Side-chain preferences at a modelled interface between a nanobody and RecX

The starting design was a 115-residue nanobody that sat against a helical surface of the regulatory protein RecX from Enterobacterales, using all three of its complementarity-determining regions (CDRs) and part of its framework. Every structure and effect on binding described here is a computed estimate, plausible at best, and none was measured.

Target sequence: VTQNYGQAQRIRSELMQKGVDKERILAAFENSEIDWCQLAKEVAQRKFSETLPVEWKEKAKVQRYLLYRGFFQEEIQSIYTDSVE

Starting design: QVQLQESGGGLVQAGGSLRLSCAVSGIIFSMSIMYWYRQAPGKQRELVAIIVTEDNPSYADSAKGRFTISRDNTKNTVYLQMDNLKPEDTAVYYCNADFDDIEYWGQGTQVTVSS

In silico complex, binder last:
Amino acid sequence: VTQNYGQAQRIRSELMQKGVDKERILAAFENSEIDWCQLAKEVAQRKFSETLPVEWKEKAKVQRYLLYRGFFQEEIQSIYTDSVE
Amino acid sequence: QVQLQESGGGLVQAGGSLRLSCAVSGIIFSMSIMYWYRQAPGKQRELVAIIVTEDNPSYADSAKGRFTISRDNTKNTVYLQMDNLKPEDTAVYYCNADFDDIEYWGQGTQVTVSS
């Protein structure tokens, strides 16, 4: 399941950089089967470690990295919580 | 030519409030992590607050419940609202930006809290 999710991340990041609002970006991907919250966690774990950093300065760097990779704040915040639904 | 310019410091009585501002130019502000540090006389510089996005602040234990960091990406400015100030909050306060893994520092603004 390591498919072309990287392209989707890149496209979303480019849309965010061009100033497209969040609602329009979400609509552009509404038919995708991507679990963005799970993808954010996997991307962060691959870049940093399977046990994500918890020290607050290192957490800030993880969060910025994910913002740069095209994730939204709620998706980023989800990587440090196990709450689902 | 990155510039970080702090303002809003000064002398205040214990229990009072101050709002610090840091205006940033020369980087893509919305893509930066912004920090507030402080350094009291004779002590090491310490991190007070971090903000990654408008919705993602975090604080040192000494600041929780009294200080609020915020940012306005349309004005390229980060703020530190300091409430219920105590004499031990006396320090030079510095803003710091991390953009593209390069750190940039302001010159600092003095905050003095009298008893």

Residues are numbered sequentially along each chain, without an antibody numbering scheme. The binder's Leu47, Ile50, Ser58 and Ala60 gathered around target Trp56, while its Tyr35, Tyr37, Leu47 and Ile50 met target Lys57. Binder Ile33 and Val52 covered the target helix from Ala60 to Arg64, and that arginine formed salt bridges with Asp98 and Asp101 of CDR3. Further along, binder Met31 lay against target Tyr68, and binder Thr53 reached target Leu67 and Gln73. Each mutant was made from the running best, initially this design, and compared with it.

Per the model, S58T+I102V probably left recognition of the target intact. In CDR2, Thr58 rested against target Trp56 as serine had, keeping the hydroxyl and adding only a methyl group. Position 102 in CDR3 made no lasting contact with either side chain. Neither edit was kept.

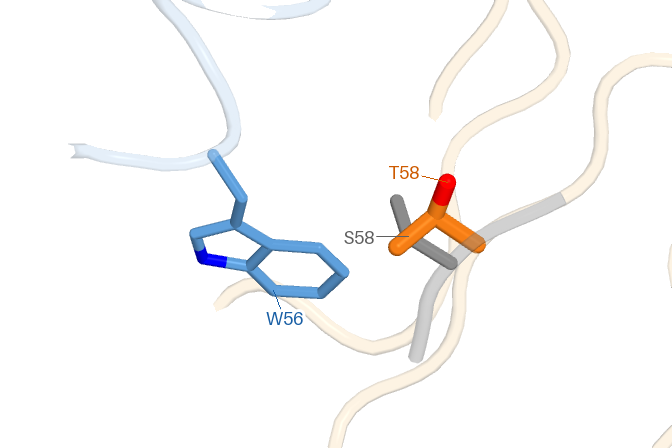
S58T is shown beside target Trp56, with the old side chain gray, the new one orange and target residues blue, as in all the close-ups. Dashes in these pictures mark polar contacts in a single prediction; some don't hold up in repeat predictions, and the text doesn't count them.

Put simply, Y35Q+Y59L+D98W was predicted to make the binder stick less tightly, and it was set aside. Binder Tyr35 had leaned on target Lys57, Tyr59 had grazed target Trp56, and Asp98 had held target Arg64 through a salt bridge and a backbone hydrogen bond. The mutant could not be placed reliably, so its new contacts were unknown and no single edit could be blamed.

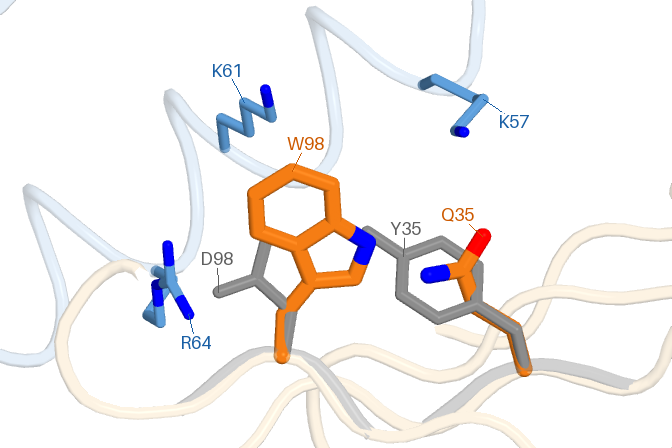
D98W and Y35Q are laid onto the earlier pose, near target Lys57, Lys61 and Arg64.

The model suggested that V52I left affinity about where it was. The longer CDR2 side chain covered the same target residues, Ala60, Gln63 and Arg64, and binder Ile50 gained contact with target Ala60. The site apparently had room for an extra carbon without rewarding it, and valine stayed.

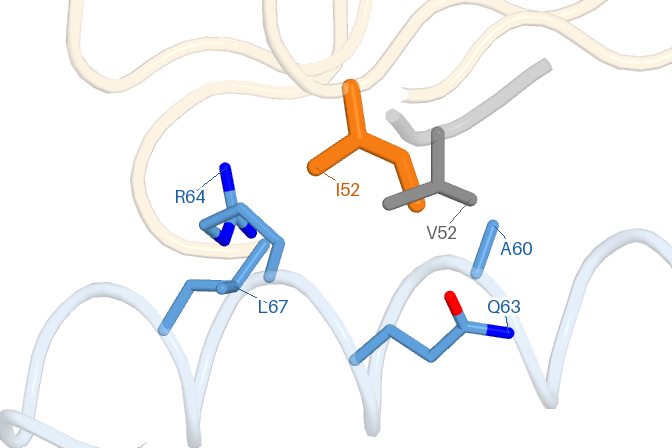
V52I is shown against target Ala60, Gln63, Arg64 and Leu67.

In the prediction, V52T+D101V appeared to compromise binding severely. Threonine put a hydroxyl where binder Val52 had lain against the target helix, and valine removed the charge that paired binder Asp101 with target Arg64. Burying a hydroxyl without a partner is costly, but no dependable complex emerged to show which change mattered. Both were dropped.

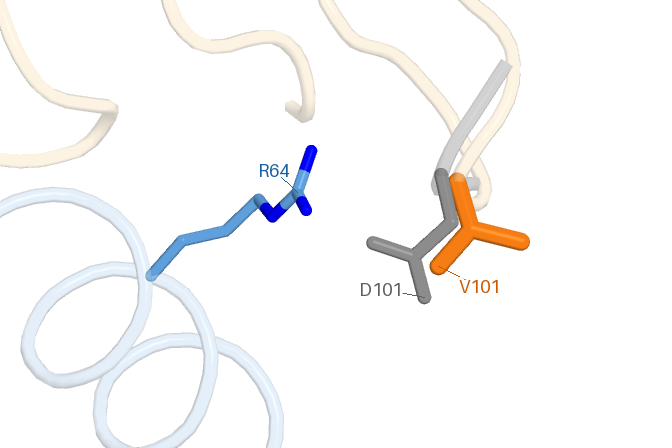
D101V is laid onto the earlier pose beside target Arg64.

Applied to this binder, M31V+I50D+Y59M was predicted to be highly detrimental to binding and was not retained. The original side chains had touched target Tyr68, Trp56 and Lys57, whereas the mutant had no well-defined position. I50D was a plausible cause, since it placed a carboxylate where a hydrocarbon had covered the target's tryptophan, although the shorter side chain at binder position 31 may have contributed.

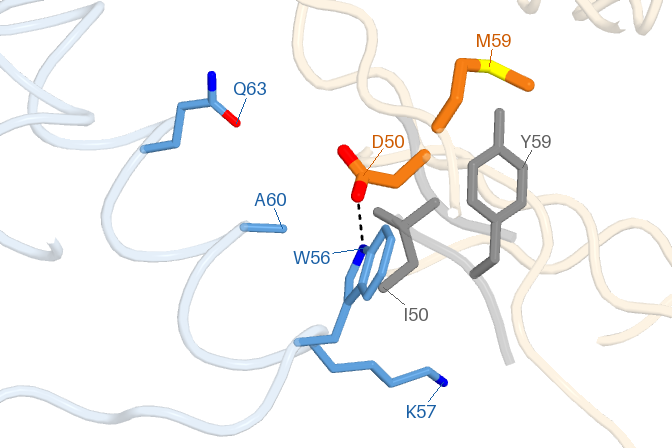
I50D and Y59M are shown with target Trp56, Lys57, Ala60 and Gln63.

The computed outcome of V52A+Y59R+D101S was a strongly destabilized complex. Alanine shortened the binder's reach toward target Ala60, Gln63 and Arg64, serine gave up a salt bridge to that arginine, and the new Arg59 added charge at a position bordering target Trp56. With no trustworthy arrangement to inspect, these effects could not be separated. The starting design remained the running best.

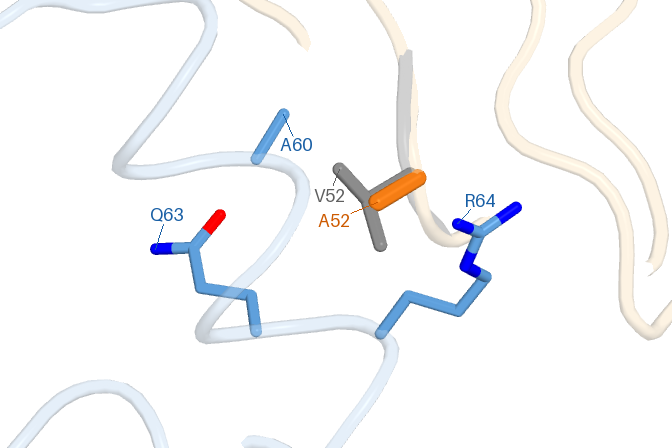
V52A is laid onto the earlier pose against target Ala60, Gln63 and Arg64.

According to the model, D98Y probably enhanced recognition of the target, and this mutant became the running best. The CDR3 residue gave up its bonds to target Arg64 and settled against target Lys61, and binder Asp101 lost its salt bridge too. In exchange, binder Tyr35 hydrogen-bonded to the backbone of target Lys57, binder Asn96 bonded to the same lysine, and Ile50 reached target Ala60. An aromatic ring can lie along the hydrocarbon stem of a lysine, and this packing, with the adjustments around it, seemed to outweigh the lost charge pairs.

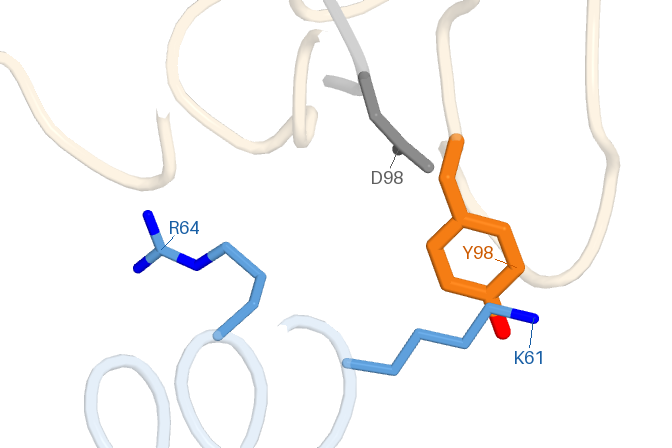
D98Y is shown with target Lys61 and Arg64.

In simple terms, Y59M was expected to leave the binder sticking much as before. Tyrosine and methionine alike only brushed target Trp56, suggesting that this CDR2 ring contributed little to the interface. The edit was not carried forward.

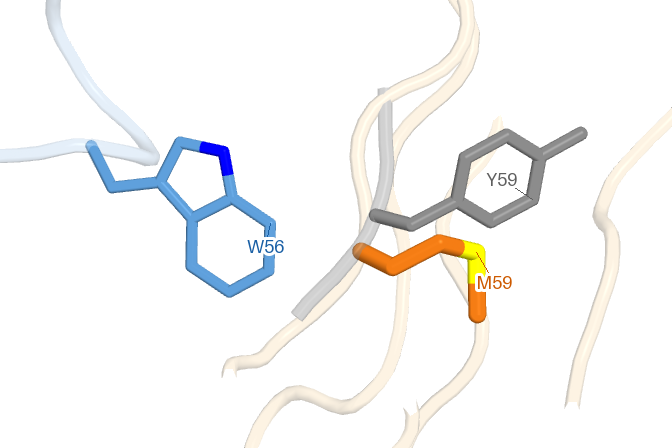
Y59M is shown beside target Trp56.

The model suggested that I33P+I50V+Y98F left affinity far lower than before, and the edits were discarded. Binder Ile33 had covered target Ala60, Lys61 and Arg64, Ile50 had spanned target Trp56 and Ala60, and Tyr98 had met target Lys61. No credible binding mode remained. Proline may have distorted the end of CDR1, while the other edits trimmed a carbon and a hydroxyl from side chains in direct contact.

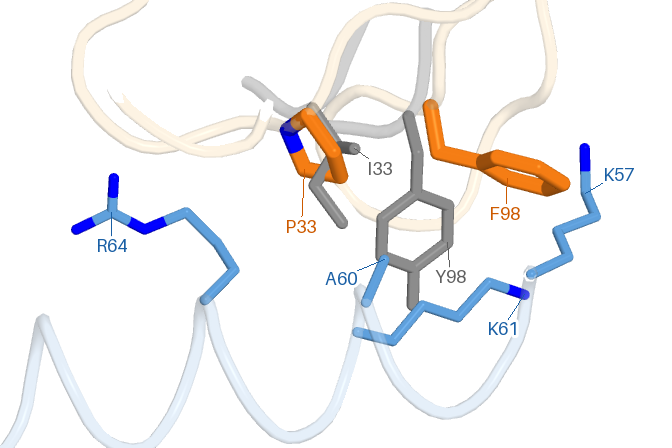
I33P and Y98F are laid onto the earlier pose near target Lys57, Ala60, Lys61 and Arg64.

As computed, I50F+E103M appeared to compromise binding badly and was rejected. Phenylalanine demanded more room than binder Ile50 had occupied against target Trp56 and Ala60, and methionine could not keep the salt bridge from CDR3 Glu103 to target Lys57. Crowding or lost charge could each account for the result, but the mutant's placement was too uncertain to tell.

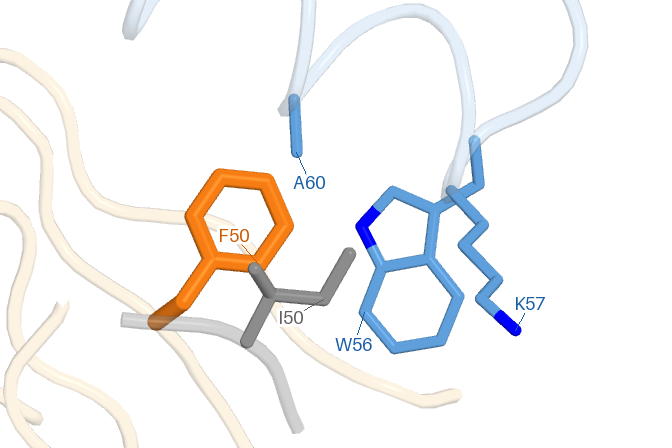
I50F is shown with target Trp56, Lys57 and Ala60.

Applied to the running best, Y35V+T53V+N56M was predicted to be very harmful to binding. It removed the groups through which binder Tyr35 bonded to the backbone of target Lys57 and binder Asn56 to target Gln63. Thr53 of CDR2 had only skimmed the target in this design. The nonpolar replacements presumably left those partners unsatisfied, though no reliable structure was obtained, and none was kept.

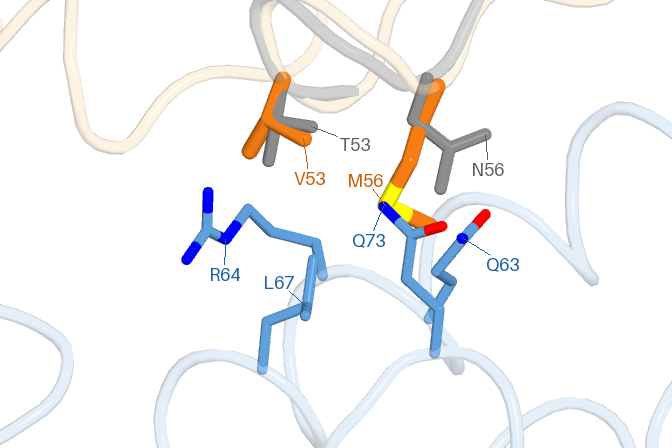
N56M and T53V are laid onto the earlier pose near target Gln63, Arg64, Leu67 and Gln73.

The predicted outcome of I33L+V52I+D55L was a less stable complex, so the running best stood. Binder Leu33 and Ile52 touched the same target residues as their predecessors, and position 55 made no steady contact before or after. Binder Met31 gained a backbone hydrogen bond with target Arg64, while Asn56 lost its bond to target Gln63. This modest exchange did not clearly explain the decline.

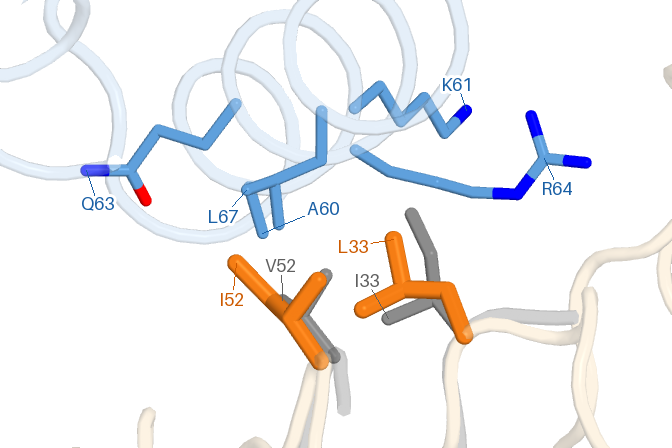
V52I and I33L are shown with target Ala60, Lys61, Gln63, Arg64 and Leu67.

Per the model, I33F+Y59D probably impaired recognition greatly, and it was abandoned. Binder Ile33 had fitted against target Ala60, Lys61 and Arg64, where a rigid ring may have been too bulky. Binder Tyr59 had been marginal to the interface, but its tolerance of methionine did not establish that a negative charge was harmless. The mutant's own contacts could not be resolved.

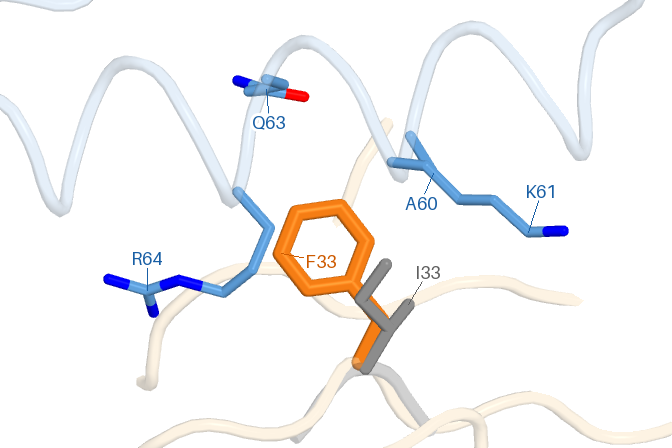
I33F is laid onto the earlier pose against target Ala60, Lys61, Gln63 and Arg64.

Put plainly, Y35L+N56H+E103L was predicted to make the binder stick far less tightly, and it was not adopted. The leucines could supply neither the hydrogen bond nor the salt bridge that binder Tyr35 and Glu103 had made to target Lys57, and histidine altered the partner of target Gln63. No convincing complex formed, possibly because so much polar pairing was disturbed at once.

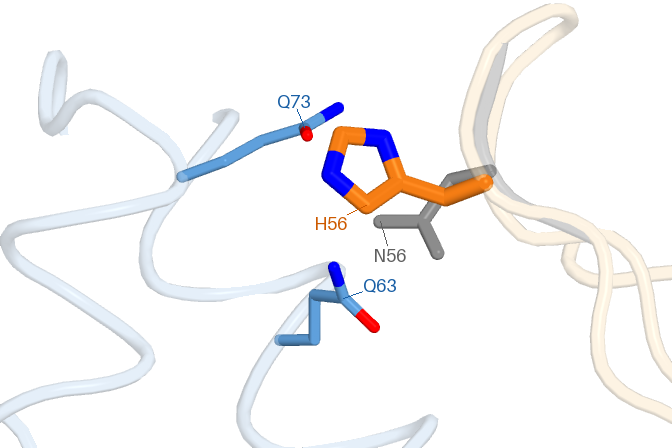
N56H is laid onto the earlier pose beside target Gln63 and Gln73.

The model indicated that Y35P+N56G left affinity much lower. The binder again lost the side chains that had bonded to target Lys57 and Gln63, and its orientation became uncertain. Proline suits a β-strand poorly and glycine loosens a loop, so the binder's own shape may also have suffered. D98Y remained the only edit carried forward.

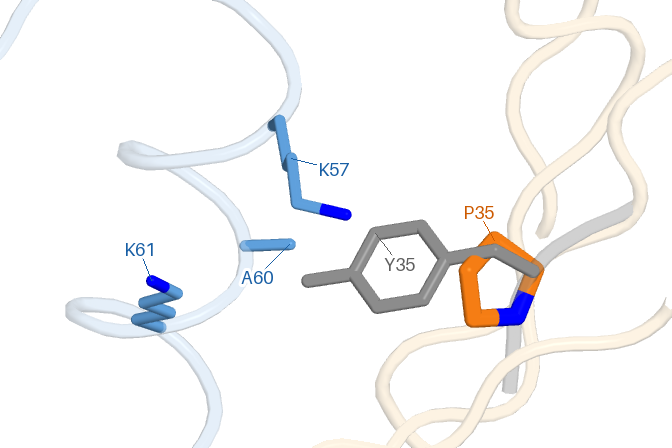
Y35P is laid onto the earlier pose near target Lys57, Ala60 and Lys61.

In the prediction, S30R+I33A+D100G appeared to boost binding, and it became the running best. Binder Ser30 had merely grazed target Arg64, but Arg30 reached a separate patch of the target, hydrogen-bonding to the backbone of Met16 and Val20 and lying against Met16 and Gly19. Arginine suits such a helix end, where backbone carbonyls are exposed. Binder Ala33 retained contact only with target Arg64, and Gly100 lightly touched target Tyr68 where aspartate had made no steady contact.

The binder also shifted, bringing its Ile28 onto target Gln17 and its Met31 onto target Met16 and Gln17, while its Tyr35 and Tyr37 released target Lys57. The smaller residue at position 33 may have permitted this movement, but no edit was tested alone.

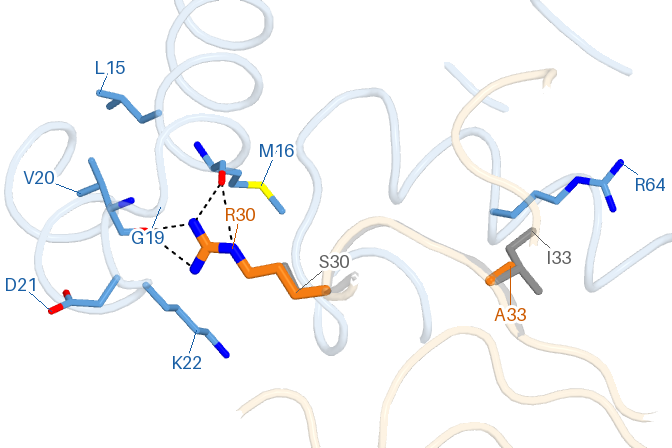
S30R and I33A are shown with the old binder laid onto the new pose, near target Met16, Gly19, Val20 and Arg64.

Applied to this binder, M31Y+V52F was predicted to be strongly detrimental to binding and was discarded. Binder Tyr31 kept contact with target Met16 but left Gln17 and Tyr68 for Gly19 and the backbone of Val20 and Lys22. Binder Ile28 and Arg30 also moved toward target Gly19, losing target Gln17 and Met16 respectively. Phe52 of CDR2 met the same residues as valine had. Methionine may have been valuable for bridging the two target patches, or phenylalanine may have fitted poorly; in either case, new hydrogen bonds did not compensate.

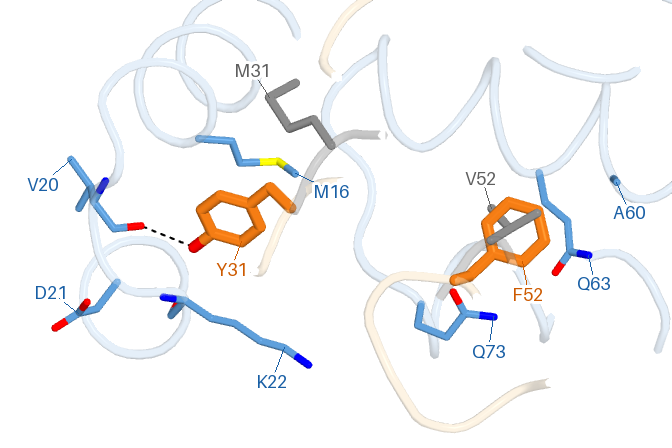
M31Y and V52F are shown with target Met16, Val20, Lys22, Ala60 and Gln63.

The modelled outcome of R30V+Y35R+D55Q was a greatly destabilized complex, leaving the running best unchanged. Valine could not reproduce the bonds from binder Arg30 to the target backbone. Binder Tyr35 had by now formed a hydrogen bond to target Arg64, so arginine there risked repulsion, and binder Asp55 had engaged target Gln73 and Gln77. Any of these changes could have mattered, and the mutant had no clear placement.

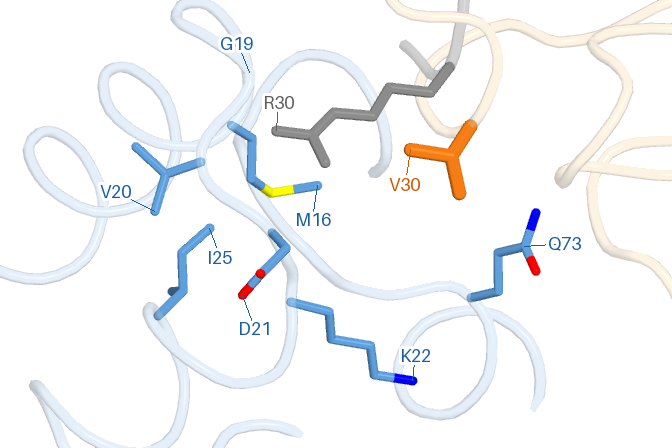
R30V is shown near target Met16, Gly19, Val20 and Lys22.

Per the model, V52I+P57A probably enhanced recognition of the target, and both edits were kept. Binder Ile52 added target Leu67 to the surface valine had covered, and binder Asn56 gained packing and a hydrogen bond with target Gln73. Meanwhile, binder Glu54 lost a backbone bond with that glutamine, and Arg30 lost its packing against target Met16 and its bond to target Val20. Binder position 57 made no lasting contact in either form. Since V52I alone had been neutral in the starting design, the gain may have depended on the shifted pose or on freeing CDR2 from proline.

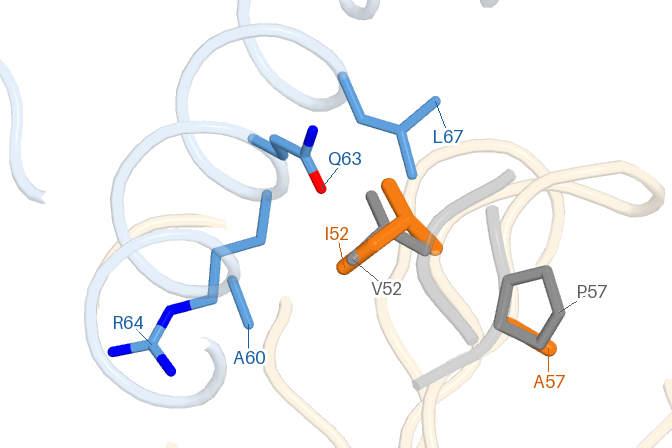
V52I and P57A are shown with target Ala60, Gln63, Arg64 and Leu67.

This mutant, carrying S30R+I33A+V52I+P57A+D98Y+D100G, was the best design overall. Its interface was modelled with confidence, and it was predicted to bind far better than the starting design.

Final design: QVQLQESGGGLVQAGGSLRLSCAVSGIIFRMSAMYWYRQAPGKQRELVAIIITEDNASYADSAKGRFTISRDNTKNTVYLQMDNLKPEDTAVYYCNAYFGDIEYWGQGTQVTVSS

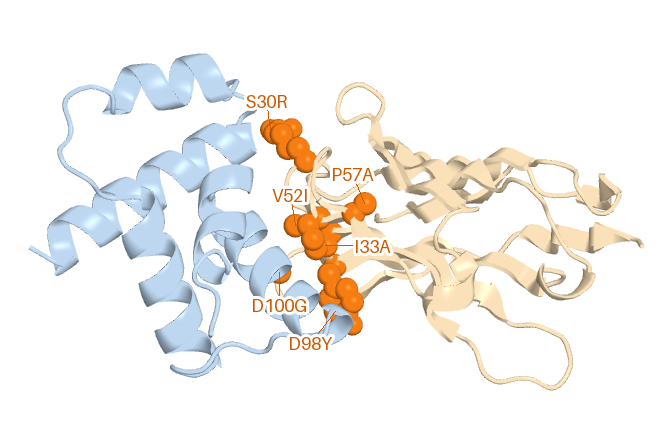
The whole final complex is shown with the target pale blue, the binder pale orange and the side chains that differ from the start as orange spheres.

Taken together, the predictions favored a binder that laid nonpolar side chains along the target helix from Trp56 to Tyr68. Binder Leu47 and Ile50 covered target Trp56, helped by the binder's Ser58 and Ala60, and Ile52 spanned the target from Ala60 to Leu67. Branched aliphatic residues suited this core, namely isoleucine at binder position 50 and valine or isoleucine at 52, with a small alanine at 33 in the best design. In CDR3, tyrosine was preferred to aspartate at 98, the only gain traced to a single edit. It finally lay against target Arg64, with binder Phe99 against target Tyr68.

Around that core, the predictions favored hydrogen-bonding side chains: binder Tyr35 for target Arg64, Thr53 and Asn56 for the target's Gln63 and Gln73 region, and Arg30 for the backbone of target Met16. A flexible Met31 in CDR1 linked that second patch to target Tyr68. They disfavored mutants that put charge or a ring at binder position 50, a polar, tiny or aromatic residue at 52, or proline or a ring at 33, as well as every mutant that replaced Tyr35 or Asn56. Those edits always came with others, so each warning remains an inference.